Designing an antibody against a heavy-metal-associated domain

The target was a heavy-metal-associated domain-containing protein from an Ignavibacteria bacterium, possibly just one domain of it. The site lay across two helices and the neighboring loops, reaching the edge of a strand. All structures and binding outcomes here were computed, not measured.

Target sequence: MTNKYKVTGMTCSHCVAMVQKTLSGIEGLESVIVTLDPPEAEIKMNHHIEISILNSILEKAGNYKLEESENSNSKECAD

Starting antibody Fv: VH: QVQLQESGPGLVEPSGTLSLTCAVSGGSIGKWNLWTWVRQTPGTGLEWIGEIASGGLTNYNPSLKSRVTISVDKSKNQFSLKLSSVIAADTAAYYCARSEVPFFYFDYWGQGTLVTVSS VL: DIQMTQSPSSLSASVGDRVSITCRASQNINRKLNWYQQKPGKAPKLLINAASNLESGVPSRVSGSGSGTDFTLTISSLQSEDFATYYCQQSWSDLLTFGQGTKVEIK

A model of the two together, with the target as the first chain:
Amino acid sequence: MTNKYKVTGMTCSHCVAMVQKTLSGIEGLESVIVTLDPPEAEIKMNHHIEISILNSILEKAGNYKLEESENSNSKECAD
Amino acid sequence: QVQLQESGPGLVEPSGTLSLTCAVSGGSIGKWNLWTWVRQTPGTGLEWIGEIASGGLTNYNPSLKSRVTISVDKSKNQFSLKLSSVIAADTAAYYCARSEVPFFYFDYWGQGTLVTVSS
Amino acid sequence: DIQMTQSPSSLSASVGDRVSITCRASQNINRKLNWYQQKPGKAPKLLINAASNLESGVPSRVSGSGSGTDFTLTISSLQSEDFATYYCQQSWSDLLTFGQGTKVEIK
């Protein structure tokens, strides 16, 4: 399953790299794409992992936080 | 308990490609970690080369990025280093290591392997 | 790049001595500093993470302190197994860097 999150606390390309490497090292995350503009993370998971768990790990890496995004509603609108 | 073991040729010709493999035992490459290469040259100390996550995401030292490829083979529980266009300054002891996420310290290291660049 | 500068480059000491090694970062790295011990012919061994957290199995005579840019590794009473080279390493940046090392030799 793929979820998209807003990311707060990223101010430069090094911050993006830190968020990306931190999330990419979490077991169960298959793919992680982090961007600065827009400040978002797109995460493909083997199984659902609660945003609170992801945030508990990110806060240890730096001052970063994921937030739910309206555009990434998990209820898919397939064609 | 995790163990890491480097393998590969100890001698590489100038302008050739250095190629090493790290075999991981006592743990899985798919765990909460980054898999890392570090080298130690006589007189320069320790230098971080780069890292790979189990999903294939890499991050490389900018000074080496144009010549470095790190790969992972989850079916063999191994990861590898290729360094192209080698020069004498690439002569070093090469270590593989596990980087703990999210604190990024190196808690397990291989024993290291010396690679010499010489004709 | 974050430069890590250790002092001294080497020191000579006797068993029972108290020694301190400093590590200075070129910018604020908070507490994201790790210490390693390396003996000849061996890989580095992690001693301390996050400036002051002792790894399991590391004797209590080893301690770390500091935050920001200045960090210290202290061995309160040297033992024969403590003669080695010590390295600091920052993990604040995605580009990880090490100090140049401090060799602790028998006097």

Numbering runs sequentially along each chain rather than following an antibody scheme. In the starting model, heavy Phe104 lay against target Met18, Lys21 and Thr22, and heavy Glu51 formed a salt bridge with that lysine. Heavy Trp32 and Pro102 met target Ile57 on the second helix, while light Asp94 hydrogen-bonded to target His14. This design was the first lead.

The first trial changed heavy glycine 30 to tyrosine, heavy valine 101 to tyrosine and light aspartate 94 to leucine, and predicted binding declined. The variant could not be placed reliably on the target. Leucine cannot make aspartate's hydrogen bond to target His14, and a tyrosine may have been too large for valine's place against target Thr22.

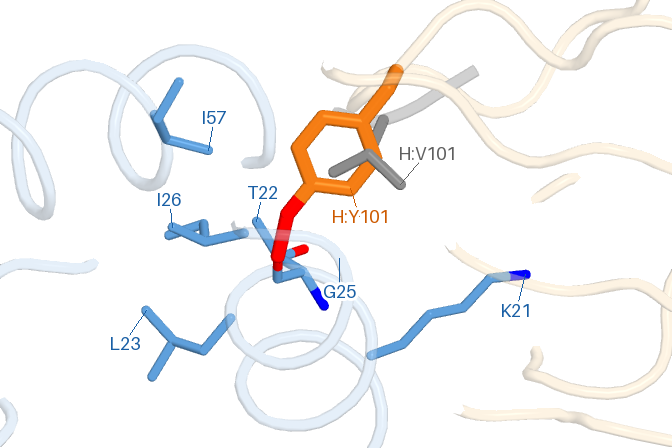
Heavy valine 101 to tyrosine near target Thr22 and Gly25, with the old side chain gray, the new one orange and target residues blue. Throughout, dashed lines are the polar contacts of just the one model drawn; the text follows the consensus of the predictions, so the two can differ.

Predicted affinity after changing heavy asparagine 33 to lysine, proline 102 to asparagine, and phenylalanines 103 and 104 to isoleucine stood far below that of the current lead. No dependable binding arrangement emerged. The changes in CDR-H3, the third heavy-chain binding loop, replaced rings that had rested on both target helices, probably spoiling a close nonpolar fit.

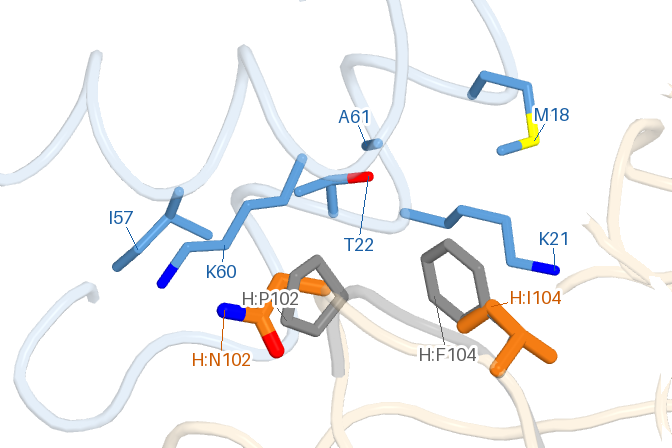
Heavy proline 102 to asparagine and phenylalanine 104 to isoleucine, laid onto the earlier pose by target Met18, Lys21 and Ile57.

Once heavy glycine 30 was changed to asparagine, heavy tryptophan 32 to methionine, light serine 91 to arginine and light tryptophan 92 to phenylalanine, the modelled interaction was badly undermined. Its geometry was uncertain. Of the old residues, only heavy Trp32 had made substantial contact, covering target Ile26 and Ile57, and a slender methionine may have covered them poorly.

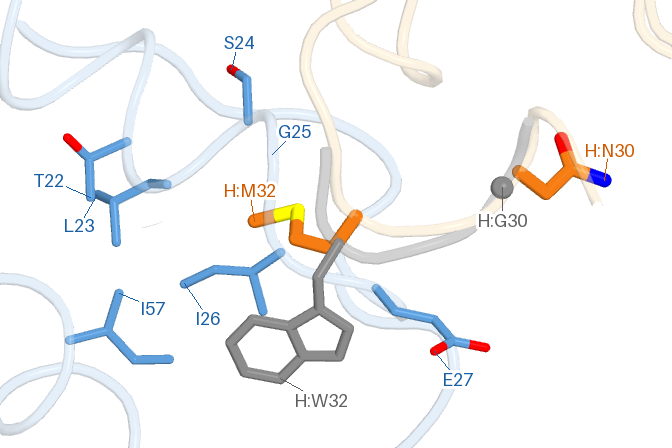
Heavy tryptophan 32 to methionine and glycine 30 to asparagine, laid onto the earlier pose by target Ile26, Glu27 and Ile57.

Following heavy asparagine 59 to isoleucine, light tryptophan 92 to tyrosine and light aspartate 94 to glutamate, predicted binding was greatly enhanced. Heavy Ile59 settled against target Lys21, which asparagine had only grazed, plausibly suiting the lysine's hydrocarbon stem. Light Tyr92 leaned on target His14. The longer light Glu94 kept aspartate's contacts with target His14, Ala17 and Met18, and added a backbone hydrogen bond to Lys21. Credit could not be divided, and all three changes entered the current lead.

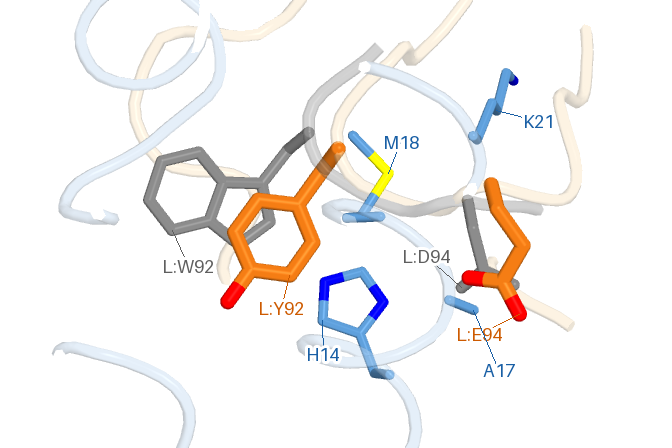
Light aspartate 94 to glutamate and tryptophan 92 to tyrosine beside target His14, Ala17, Met18 and Lys21.

In the heavy phenylalanine 104 to alanine variant, the antibody's predicted hold was far weaker, and its position was unresolved. This lone change removed the ring lying across target Met18, Lys21 and Thr22, a surface that a methyl group was presumably too small to fill.

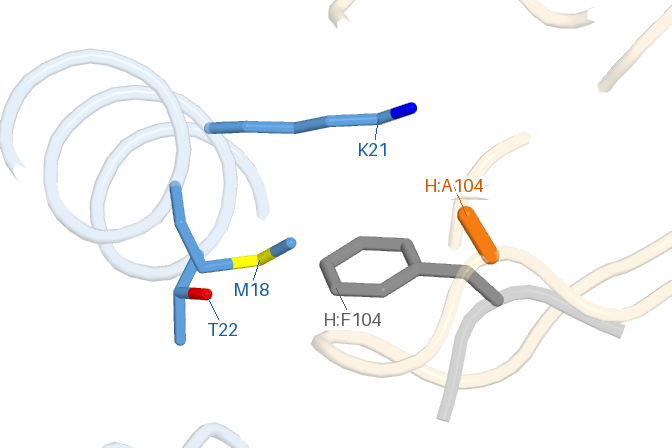
Heavy phenylalanine 104 to alanine beside target Met18, Lys21 and Thr22.

When heavy lysine 31 and glycine 55 were changed to serine, and heavy phenylalanines 103 and 106 to leucine, predicted binding improved. Heavy Ser31 gave up the lysine's salt bridge with target Glu27, and heavy Leu103 touched target Lys60 more lightly than phenylalanine had. Heavy Ser55 brushed target Ser24, Leu29 and Glu30, while position 106 stayed out of steady contact. These contacts did not explain the gain, but the salt bridge was evidently dispensable. All four changes were carried forward.

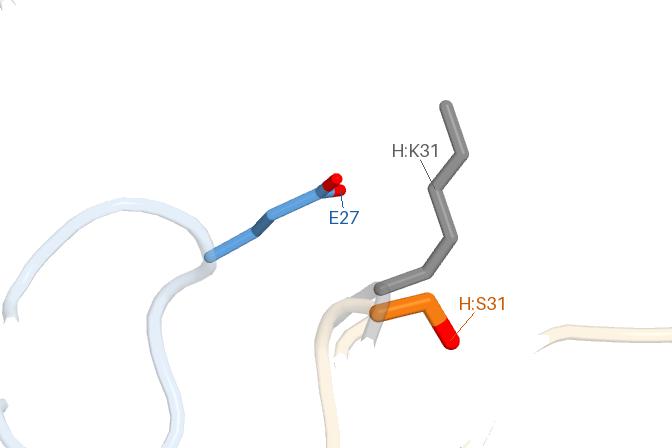
Heavy lysine 31 to serine beside target Glu27.

Predicted affinity after heavy serine 54 to alanine stood above that of the current lead, so the change was kept. Neither residue touched the target steadily. Losing the hydroxyl may have helped the CDR-H2 loop settle into shape, though the contacts offered no explanation.

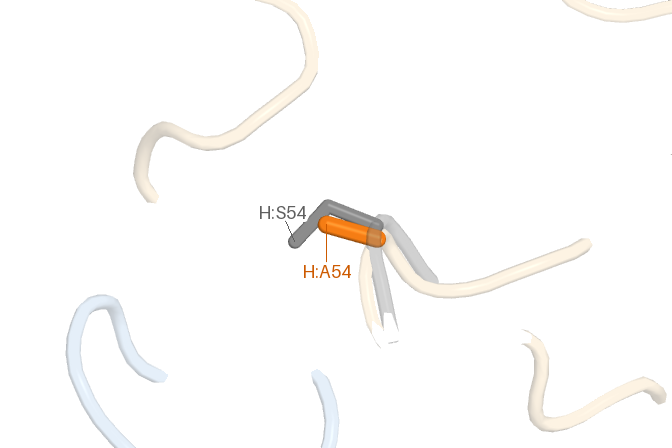
Heavy serine 54 to alanine, with no target residue close enough to draw.

Once heavy serine 55 was changed to arginine, leucine 57 to threonine, isoleucine 59 to asparagine and glutamate 100 to asparagine, the predicted interaction was severely weakened. Heavy Arg55 made new hydrogen bonds to the backbone of target Leu29 and Glu30. However, heavy positions 57 and 59 lost their snug fit against target Gln20, Ser24 and Lys21, and light-chain hydrogen bonds to target His14 and Lys60 vanished. Polar gains at the rim apparently could not make up for those losses.

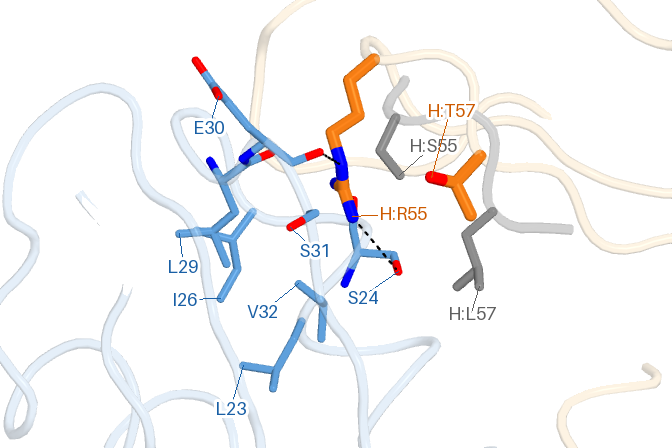
Heavy serine 55 to arginine and leucine 57 to threonine near target Ser24, Leu29 and Glu30.

Following heavy serine 31 to histidine, heavy leucine 103 to glutamine, light glutamate 94 to glutamine and light leucine 96 to tryptophan, predicted binding was sharply reduced. No trustworthy complex was obtained. Light Gln94 removed a negative charge near target His14 and Lys21, and light Trp96 may have crowded that lysine. Heavy Leu103, which by now rested on target Lys60, had also been made polar.

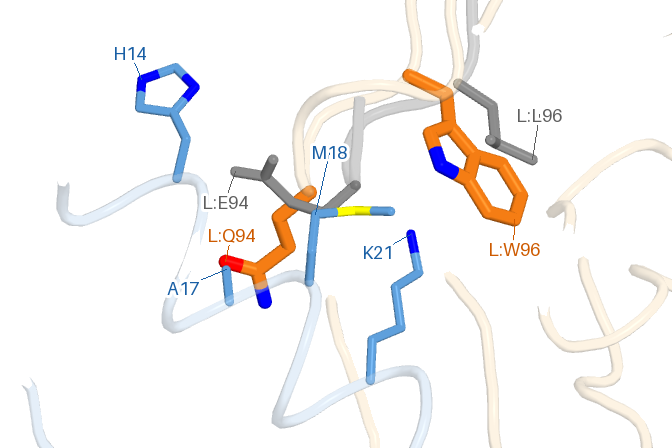
Light glutamate 94 to glutamine and leucine 96 to tryptophan near target His14, Met18 and Lys21.

In the variant with heavy asparagine 33 to valine, proline 102 to asparagine and leucine 103 to phenylalanine, the computed hold was much weaker, with no clear placement. Phenylalanine had already served at 103 in earlier leads, so suspicion fell on the others. Proline had fitted against target Ile57, Lys60 and Ala61, and a branched valine might have disturbed the backbone hydrogen bond from heavy position 33 to target Gly25.

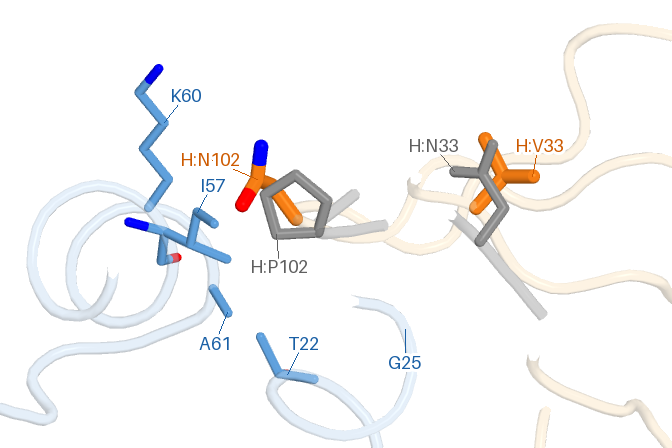
Heavy proline 102 to asparagine and asparagine 33 to valine near target Gly25, Ile57, Lys60 and Ala61.

When heavy glycine 30 was changed to alanine, heavy leucine 57 to isoleucine, heavy leucine 103 to serine and light glutamate 94 to glycine, predicted binding declined steeply. The model could not settle on a complex. Glycine left no side chain to meet target His14, Ala17 and Met18, and serine offered little to target Lys60, so either loss could have contributed.

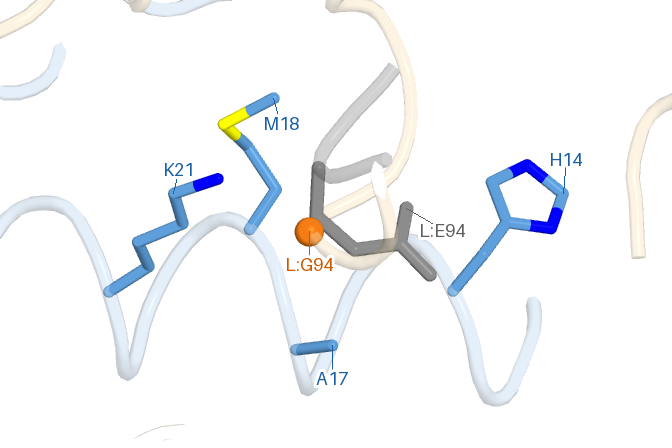
Light glutamate 94 to glycine beside target His14, Ala17, Met18 and Lys21.

Predicted affinity after heavy serine 31 to alanine stood below that of the current lead. Both residues only skimmed target Glu27, so the contacts did not account for the drop. A hydroxyl may simply suit this polar edge better.

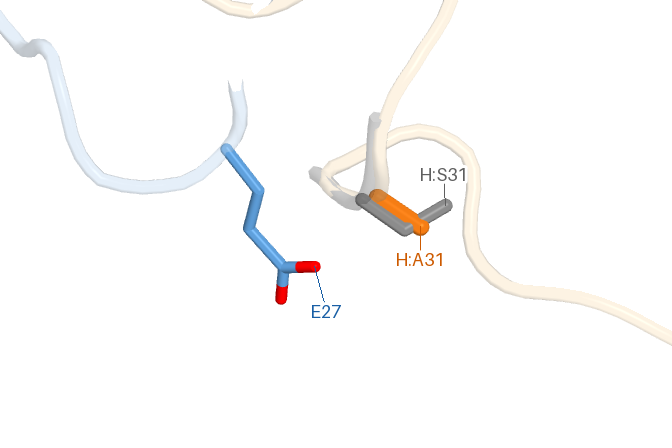
Heavy serine 31 to alanine beside target Glu27.

Once heavy phenylalanine 104 was changed to proline, the predicted interaction was severely undermined, and the antibody again lacked a reliable position. Like alanine, proline probably could not span target Met18, Lys21 and Thr22, and it may also have constrained the loop's backbone.

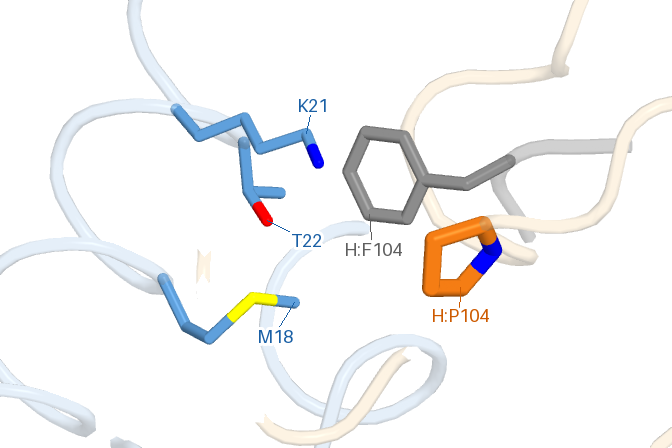
Heavy phenylalanine 104 to proline beside target Met18, Lys21 and Thr22.

Following heavy asparagine 33 to alanine, leucine 34 to tryptophan and leucine 57 to valine, predicted binding was greatly reduced. The antibody shifted, with heavy Trp34 sitting on target Gly25 where leucine had met Lys21. The backbone bond to Gly25 and heavy Glu51's salt bridge with Lys21 were lost, and heavy Val57 scarcely reached target Ser24. A new salt bridge between heavy Lys74 and target Glu27 did not compensate.

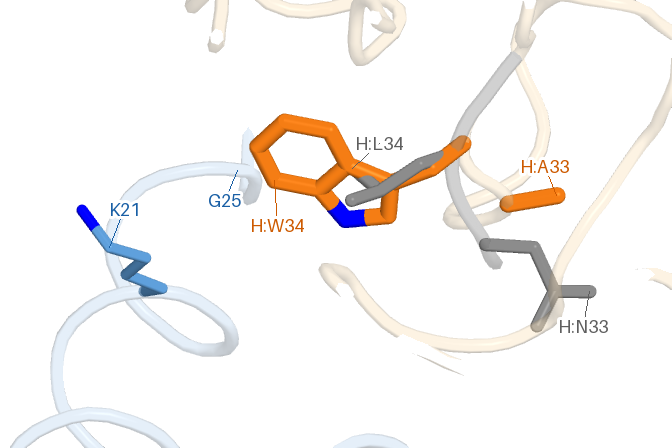
Heavy leucine 34 to tryptophan and asparagine 33 to alanine near target Lys21 and Gly25, with the old antibody laid onto the new pose.

In the variant with heavy leucine 34 to arginine, light glutamate 94 to aspartate and light leucine 96 to proline, the predicted hold was far weaker. Heavy Arg34 hydrogen-bonded to the backbone of target Lys21, and light Asp94 paired with that lysine's charge instead of bonding to His14. But the antibody moved, losing contacts with target Gln20, Ser24 and Gly25, which suggested that the overall fit mattered more than the new bonds.

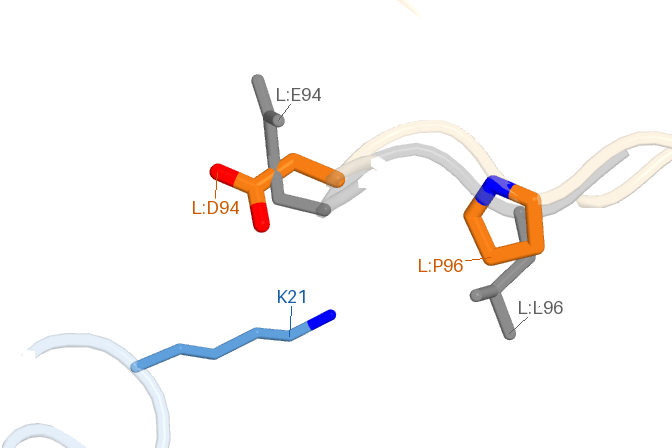
Light glutamate 94 to aspartate and leucine 96 to proline near target Lys21, with the old antibody laid onto the new pose.

When heavy glycine 30 was changed to serine, serine 31 to arginine and leucine 34 to phenylalanine, predicted binding fell sharply. Heavy Arg31 leaned on target Glu27, and heavy Phe34 spread from target Lys21 onto Ser24 and Gly25. Meanwhile heavy Ala53, Leu57 and Val101 lost contacts along that helix, as though the larger ring had propped the surfaces apart.

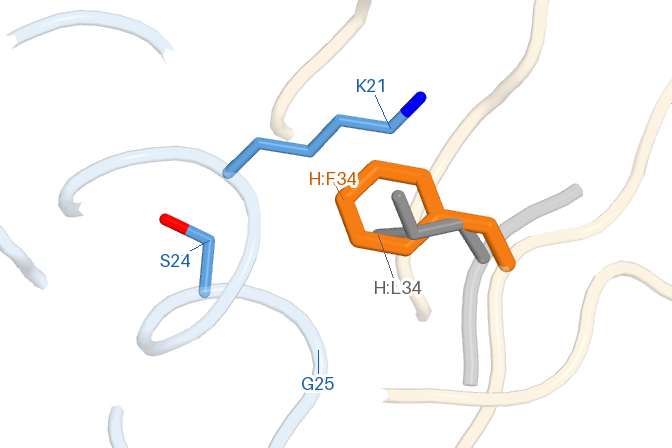
Heavy leucine 34 to phenylalanine beside target Lys21, Ser24 and Gly25.

Predicted affinity after heavy glycine 30 to tyrosine, heavy serine 31 to histidine, heavy leucine 57 to serine and light leucine 96 to glutamate stood far below that of the current lead. Heavy Tyr30 gained contact with target Glu27, and light Glu96 made a salt bridge with target Lys21. Yet heavy Ser57 only grazed target Gln20 and Ser24, and heavy Leu103 left target Lys60. The lost nonpolar cover may have outweighed the gains.

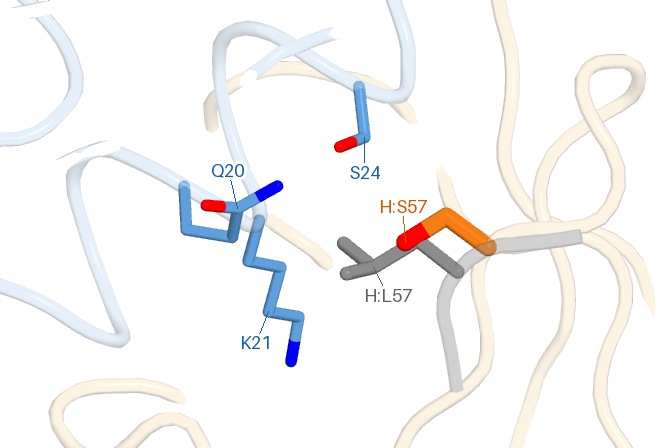
Heavy leucine 57 to serine beside target Gln20, Lys21 and Ser24.

Once heavy serine 31 was changed to glutamate, asparagine 33 to histidine, serine 55 to aspartate and leucine 57 to arginine, the modelled interaction was greatly weakened. Heavy His33 kept the backbone bond to target Gly25, and heavy Arg57 hydrogen-bonded to target Ser24 and the backbone of target Val32. However, light Glu94 lost target His14, and the new acids sat near target Glu27 and Glu30, where repulsion was plausible.

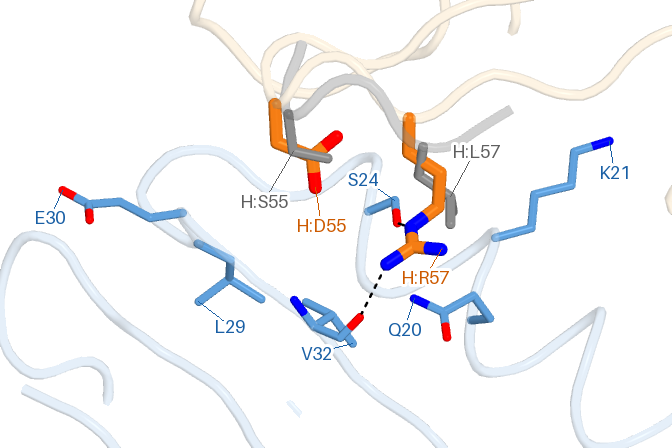
Heavy leucine 57 to arginine and serine 55 to aspartate near target Gln20, Ser24, Glu30 and Val32.

The best design overall was the lead reached with heavy serine 54 to alanine. It also carried heavy Ser31, Ser55, Ile59, Leu103 and Leu106, with light Tyr92 and Glu94. Its interface was modelled with confidence, and its predicted binding was far better than at the start.

Final antibody Fv: VH: QVQLQESGPGLVEPSGTLSLTCAVSGGSIGSWNLWTWVRQTPGTGLEWIGEIAASGLTIYNPSLKSRVTISVDKSKNQFSLKLSSVIAADTAAYYCARSEVPLFYLDYWGQGTLVTVSS VL: DIQMTQSPSSLSASVGDRVSITCRASQNINRKLNWYQQKPGKAPKLLINAASNLESGVPSRVSGSGSGTDFTLTISSLQSEDFATYYCQQSYSELLTFGQGTKVEIK

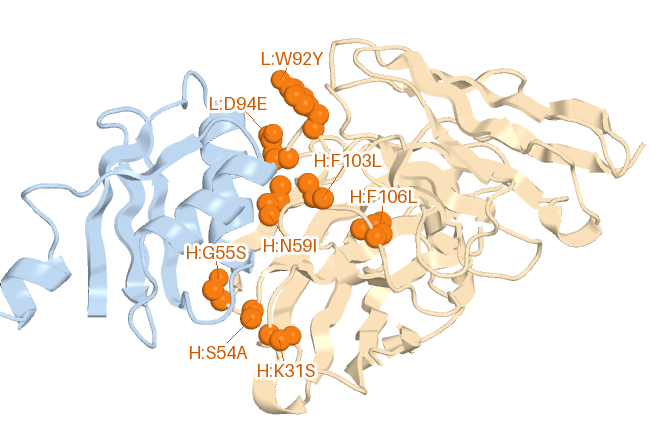
The final complex, with the target pale blue, the antibody pale orange and side chains that differ from the start as orange spheres.

The predictions favored a close, largely nonpolar fit around target Lys21. The clearest need was a large side chain at heavy 104, where phenylalanine spanned target Met18, Lys21 and Thr22. Heavy Leu34 and Ile59 flanked the lysine, heavy Glu51 met its charge, and heavy Leu57 covered target Gln20 and Ser24. Heavy Trp32 and Pro102 supplied rings against target Ile57, while the backbone of heavy Asn33 bonded to target Gly25. On the light chain, Glu94 reached target His14, and Lys32 bonded to the backbone of target Lys60 and Ala61. At the edges, single changes favored serine over alanine at heavy 31 and the reverse at heavy 54.

Above all, the predictions argued against shrinking heavy Phe104. More tentatively, since these changes came in groups, they disfavored bulkier residues at heavy 34, replacing heavy Leu57 or Pro102, removing the acid at light 94, and adding salt bridges or hydrogen bonds at the cost of the existing fit.